# Fitting a nanobody to a Helicobacter antitoxin

The surface our nanobody covers is built mostly from beta strands, with aromatic rings and leucines lying among polar and charged side chains. It belongs to a YwqK family antitoxin from Helicobacter.

Target: MFQRFFSILCIYTAFLYSSPTCTTIIDETTLQGTCKGILKHGKFIGYHKNGMLAWEVHFKNNILHGKFTHFYPNGNIYFTGFYKNGMLDGSFKQYNQYDEALHANFKKGVLHNWLYTLYDDKKLEALRYYYGKLILQKYLDQ

Starting nanobody: DVQLVESGGGLVQPGGSLRLSCAASESTFSYYFMAWYRQGPGEQRELVAVILFFGNTNYADSVKGRFTISRDNAKNMVYLLMSNLRPEDTAVYYCNRLSIGPWGQGTQVTVSS

Here is the predicted structure of the unmutated complex.
Amino acid sequence: MFQRFFSILCIYTAFLYSSPTCTTIIDETTLQGTCKGILKHGKFIGYHKNGMLAWEVHFKNNILHGKFTHFYPNGNIYFTGFYKNGMLDGSFKQYNQYDEALHANFKKGVLHNWLYTLYDDKKLEALRYYYGKLILQKYLDQ
Amino acid sequence: DVQLVESGGGLVQPGGSLRLSCAASESTFSYYFMAWYRQGPGEQRELVAVILFFGNTNYADSVKGRFTISRDNAKNMVYLLMSNLRPEDTAVYYCNRLSIGPWGQGTQVTVSS
Repeated sequence: MFQRFFSILCIYTAFLYSSPTCTTIIDETTLQGTCKGILKHGKFIGYHKNGMLAWEVHFKNNILHGKFTHFYPNGNIYFTGFYKNGMLDGSFKQYNQYDEALHANFKKGVLHNWLYTLYDDKKLEALRYYYGKLILQKYLDQ
Repeated sequence: DVQLVESGGGLVQPGGSLRLSCAASESTFSYYFMAWYRQGPGEQRELVAVILFFGNTNYADSVKGRFTISRDNAKNMVYLLMSNLRPEDTAVYYCNRLSIGPWGQGTQVTVSS
């Protein structure tokens, strides 16, 4: 009786009080953003348990589209890149706490063009892709 | 620094299967790109498979359709399931973070009748 009444009230209040804000889940983190009607649209933001920013992603009509960034709990960027129509497309960068980085490029969801690994901003290895096909592997360390 | 330990290699007949395992130390494993490489005698290490964030995978043409890379972030493990093995797949196999950090000892896979 209480649960049934509370459930009906929650549905009704959600309908009456709902803003364009909607939610999604990435990697067990709840993100909040805005809806265009019933569709996720624009920037969505989620937080680590310690309250620091964890995720920023962008949707276009429920589809990942635009920049995304994931942060370490200390606020530093872990990785950042771009989606186009639900597929990775454009530059991608990953960092860690040990002066290590990865720079890659995607097209239509696959590796395309250069991927570099770096230590202390010095490139160590270069891989070149043509639409997911590895066409060159080169060690760059002196 | 993350230490990586490869295992699961061995001697197998052509057409056979093996599953390689890569155990990572207790660091932030779930945040890394992970890859398998292989090196035959007198050859340079070549990339075999990579697993990206969001579960996307990429394979060398020579293994596509026969090998599967996967990961278990809860156990800090990466796997390479190898099927329909050929003598040309004989090599020492390594896991790595795309040449970031040290290489492990690798695990030998030998495909011979």

Every structure and binding outcome here is computed, and none is measured. Residues are numbered sequentially along each chain, without an antibody numbering scheme. Each mutant is built from and compared with the running best, initially the starting nanobody.

## 1. Positions 54, 97, 98 and 100

Problem: What is the net effect of F to M at position 54, R to H at 97, L to N at 98 and I to V at 100? F54 touches target I26 and W55, R97 pairs with target E100, L98 meets target L102 and L115, and I100 meets target E100 and T117.

Solution: A large predicted loss in binding, with no reliable pose. Removing a salt bridge and nonpolar packing together may explain it.

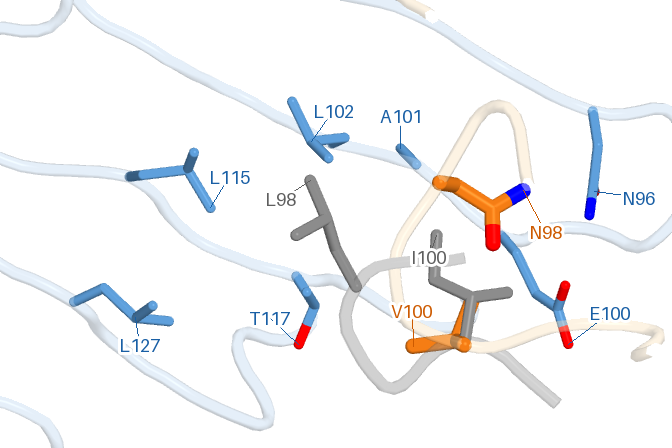
I to V at 100 and L to N at 98 near target E100, L102 and L115, with old side chains gray, new ones orange and target residues blue. Each close-up shows one of several predicted models, with close polar atoms joined by dashes; a bond that most other predictions lack is treated as absent in the text.

## 2. Position 31

Problem: Could Y to V at position 31 tighten the hold? This CDR1 tyrosine rests against target H70 and Y78, making a backbone hydrogen bond to the latter.

Solution: No, the predicted hold is looser and the pose uncertain. Valine's branching may suit the local backbone poorly.

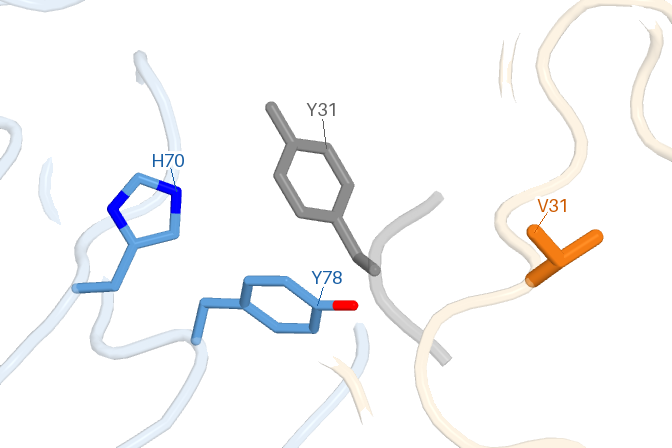
Y to V at 31, overlaid on the earlier pose beside target H70 and Y78.

## 3. Position 59

Problem: What is the effect of Y to F at position 59, which only grazes target G132?

Solution: Neutral, as modelled, so Y59 stays. F59 finds no lasting contact, suggesting a peripheral position. Elsewhere, binder Y37 meets target E125, while binder Y32 loses its backbone bond to target Y78.

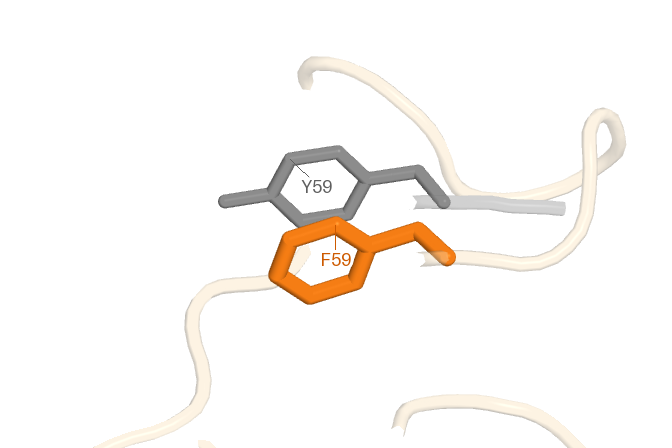
Y to F at 59, with no target residue near enough to draw.

## 4. Positions 33 and 98

Problem: Do F to A at position 33 and L to R at 98 strengthen binding? F33 lies against target F92 and L102, and L98 against target L102 and L115.

Solution: No, predicted binding weakens sharply, and no dependable pose emerges. The pair probably leaves a gap and an unpartnered charge in a hydrophobic patch.

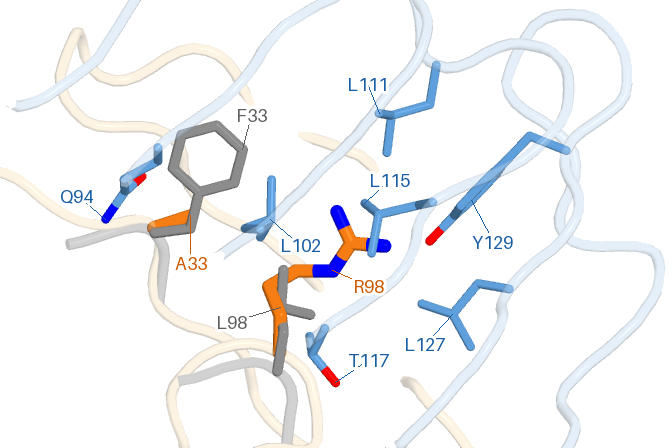
F to A at 33 and L to R at 98, overlaid on the earlier pose near target L102 and L115.

## 5. Position 31

Problem: Does Y to S at position 31, removing the ring beside target H70 and Y78, sacrifice binding strength?

Solution: No, predicted strength is about preserved, and the running best keeps Y31. Serine retains packing and the backbone bond with target Y78, though binder L98 leaves target L115. The ring thus looks dispensable here, and valine's trouble may be its shape or lack of polarity.

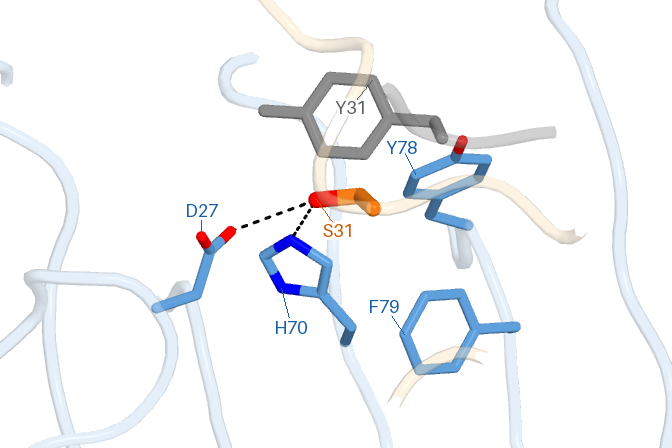
Y to S at 31 near target D27, H70, Y78 and F79.

## 6. Position 99

Problem: Does S to R at position 99 raise, lower or preserve binding? This CDR3 serine nestles against target E125 and hydrogen bonds to it.

Solution: It lowers predicted binding and leaves the pose unresolved. Despite its complementary charge, arginine may be too large here.

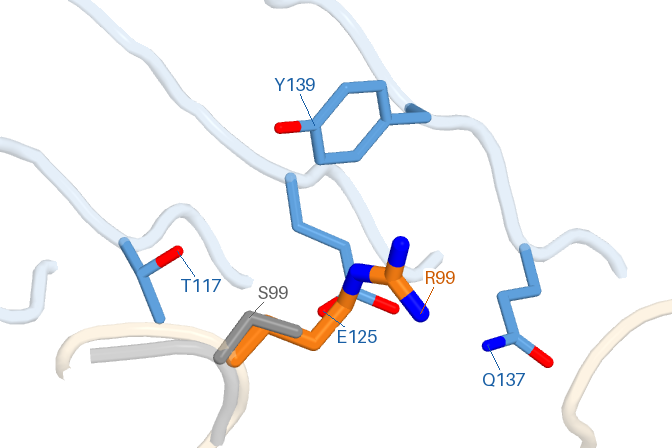
S to R at 99, overlaid on the earlier pose near target T117 and E125.

## 7. Positions 54 and 100

Problem: What is the net effect of F to W at position 54 and I to E at 100? F54 contacts target I26 and W55, while I100 contacts target E100 and T117.

Solution: A net loss in predicted binding, without a trustworthy pose. The new glutamate may repel target E100, though the larger ring could also contribute.

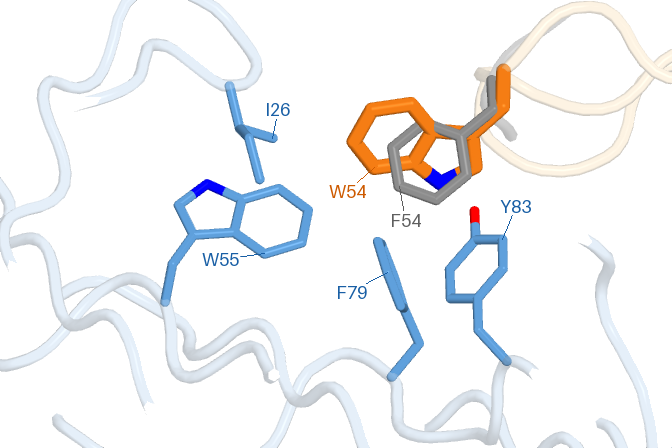
F to W at 54 near target I26, W55, F79 and Y83.

## 8. Position 101

Problem: Could G to L at position 101, which just brushes target E100, give a tighter hold?

Solution: No, the modelled hold loosens. The pose is uncertain, so contacts offer no explanation.

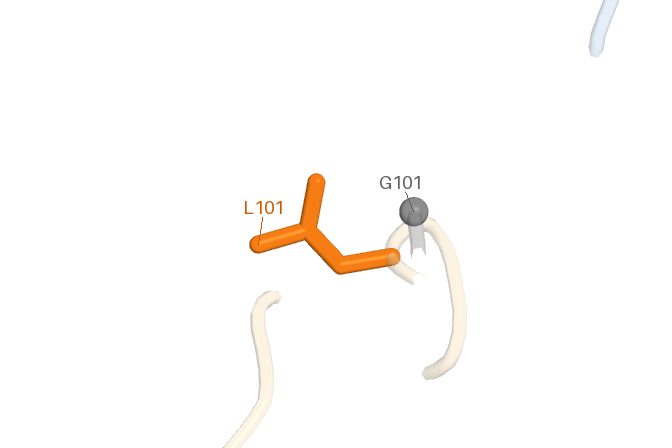
G to L at 101, overlaid on the earlier pose with no target residue close enough to show.

## 9. Positions 32 and 52

Problem: How do Y to V at position 32 and L to K at 52 affect binding? Y32 makes a backbone bond to target Y78, and L52 leans on target F106.

Solution: Negatively, by a wide predicted margin, with no settled pose. A charge beside the target's phenylalanine is a plausible cause, but neither mutation is tested alone.

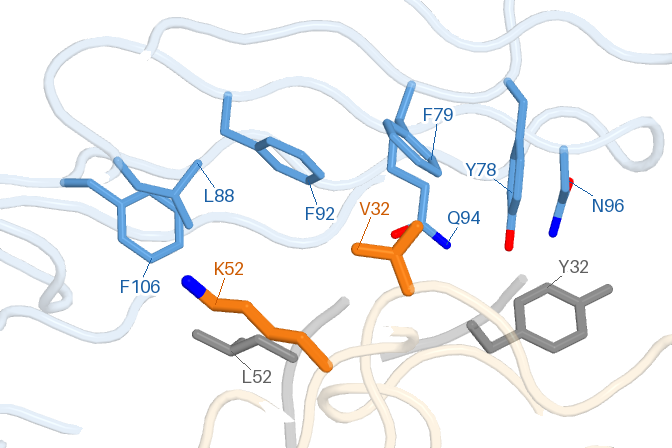
Y to V at 32 and L to K at 52, overlaid on the earlier pose near target Y78 and F106.

## 10. Position 100

Problem: Does I to Y at position 100, beside target E100 and T117, bring stronger binding?

Solution: No, computed binding weakens and the placement becomes unclear. A rigid ring may fit poorly here.

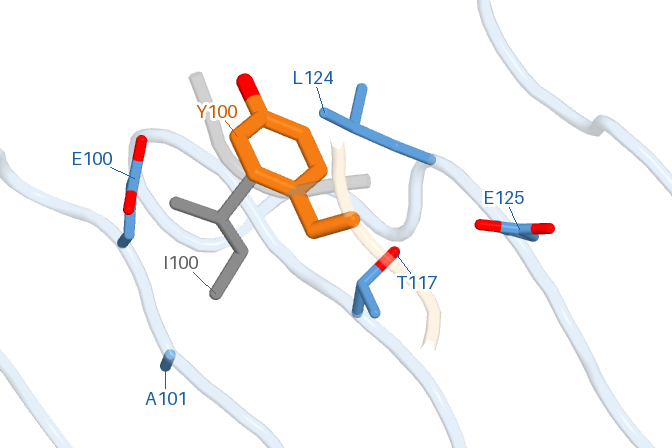
I to Y at 100 near target E100, T117 and L124.

## 11. Positions 30, 52, 100 and 101

Problem: Do S to R at position 30, L to M at 52, I to R at 100 and G to R at 101 sacrifice strength? S30 skims target Y78, L52 touches target F106, I100 meets target E100 and T117, and G101 brushes target E100.

Solution: No, predicted strength improves, making this the running best. R30 forms a salt bridge with target D27, M52 spans target F106 and L111, R101 reaches target L124, and R100 only grazes target E100.

Binder Y31 gains a hydrogen bond to target D27 and packing with target F79, while binder Y31 and Y32 lose their backbone bonds to target Y78. Binder S99 switches its hydrogen bond from target E125 to E100. Charge pairing and broader packing probably help, but no single mutation can take the credit.

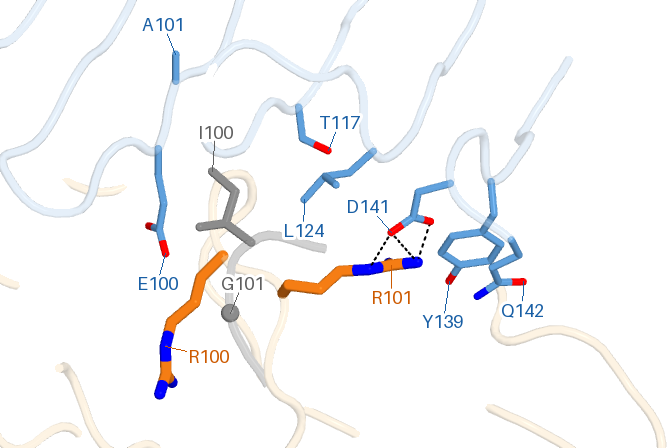
I to R at 100 and G to R at 101 near target E100, T117 and L124.

## 12. Position 58

Problem: Does N to S at position 58 raise, lower or preserve binding? This CDR2 asparagine touches target L111 and Y129 and bonds to the backbone of target G132.

Solution: It raises predicted binding greatly and is carried forward. S58 hydrogen bonds to target Y129, and binder N56 gains a bond to the backbone of target G109. The smaller side chain may let CDR2 settle more comfortably.

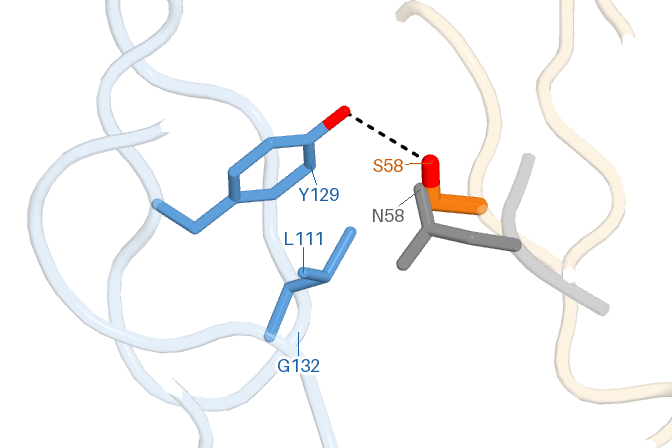
N to S at 58 near target L111, Y129 and G132.

## 13. Positions 53 and 54

Problem: What is the net effect of F to M at position 53 and F to D at 54? F53 now contacts target F79 and F92, and F54 contacts target F68 and L88.

Solution: A net predicted gain, and both mutations stay. M53 keeps the same partners, while D54 hardly reaches target L88. Binder D1, Q44 and R101 gain contacts with target Y98, Y139 and E100, respectively, while binder Q44, S58 and S99 lose hydrogen bonds. These exchanges do not clearly explain the gain.

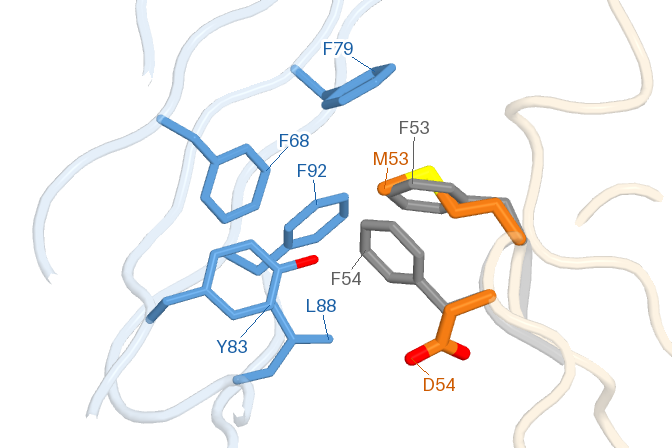
F to M at 53 and F to D at 54 near target F68, F79, L88 and F92.

## 14. Positions 33 and 56

Problem: Could F to H at position 33 and N to Q at 56 tighten the hold? F33 sits among target F92, L102, F106 and L115, and N56 bonds to the backbone of target G109.

Solution: Yes, the predicted hold tightens, and both join the running best. H33 keeps target F92 and L102 and hydrogen bonds to target Q94. Q56 bonds to the target backbone at G109 and L111 and touches target V110. Binder S58 regains target Y129, although binder D1, T28 and R45 lose hydrogen bonds. Better placed polar groups at either mutated position may account for the gain.

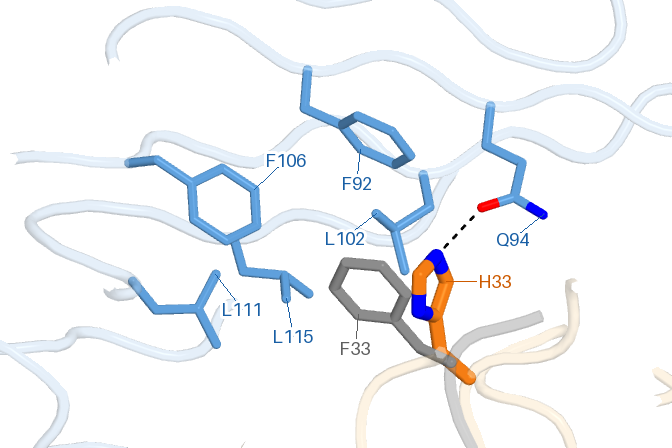
F to H at 33 near target F92, Q94 and L102.

## 15. Position 33

Problem: What is the effect of H to Y at position 33, which touches target F92 and L102 and bonds to target Q94?

Solution: Negative, and strongly so in the prediction, so H33 stays. Y33 retains only target L102. Binder L98 loses that same leucine and binder Y31 stops packing against target D27, though binder S99 gains target E100. Tyrosine is probably too long to reproduce histidine's hydrogen bond.

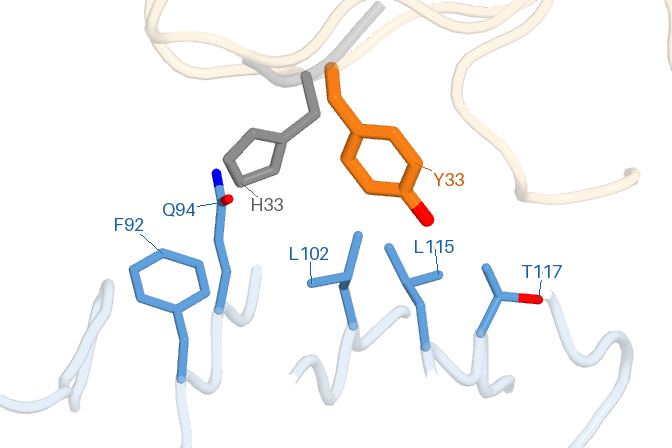
H to Y at 33 near target F92, Q94 and L102.

## What this target wants

Mutant 14 is the overall best, with a confidently modelled interface and far better predicted binding than the start.

Final nanobody: DVQLVESGGGLVQPGGSLRLSCAASESTFRYYHMAWYRQGPGEQRELVAVIMMDGQTSYADSVKGRFTISRDNAKNMVYLLMSNLRPEDTAVYYCNRLSRRPWGQGTQVTVSS

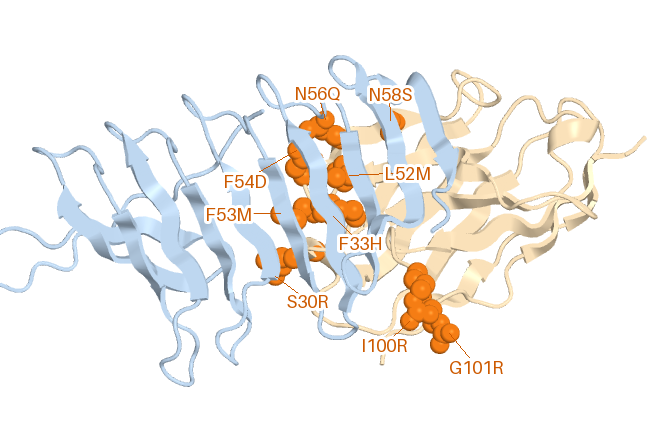
The final complex, with the target pale blue, the binder pale orange and side chains that differ from the start as orange spheres.

The predictions favor uncharged packing at the center: binder M52 against target L111 and L115, M53 against target F79, and L98 against target L102. Position 33 suits a compact ring that can also hydrogen bond to target Q94. In CDR2, a small hydroxyl side chain at 58 brings the clearest individual gain, while Q56 reaches the target backbone.

Around this center, the favored design pairs binder R30 and R97 with target D27 and E100, respectively. Binder R100 ends up against target Y119 and L124, and framework residues Y37, Q44 and L47 extend the contact.

The predictions discourage valine at 31, tyrosine at 33 or 100, arginine at 99 and leucine at 101. Combined mutations also suggest, less certainly, avoiding alanine at 33, positive charge at 52 or 98, and an acid at 100.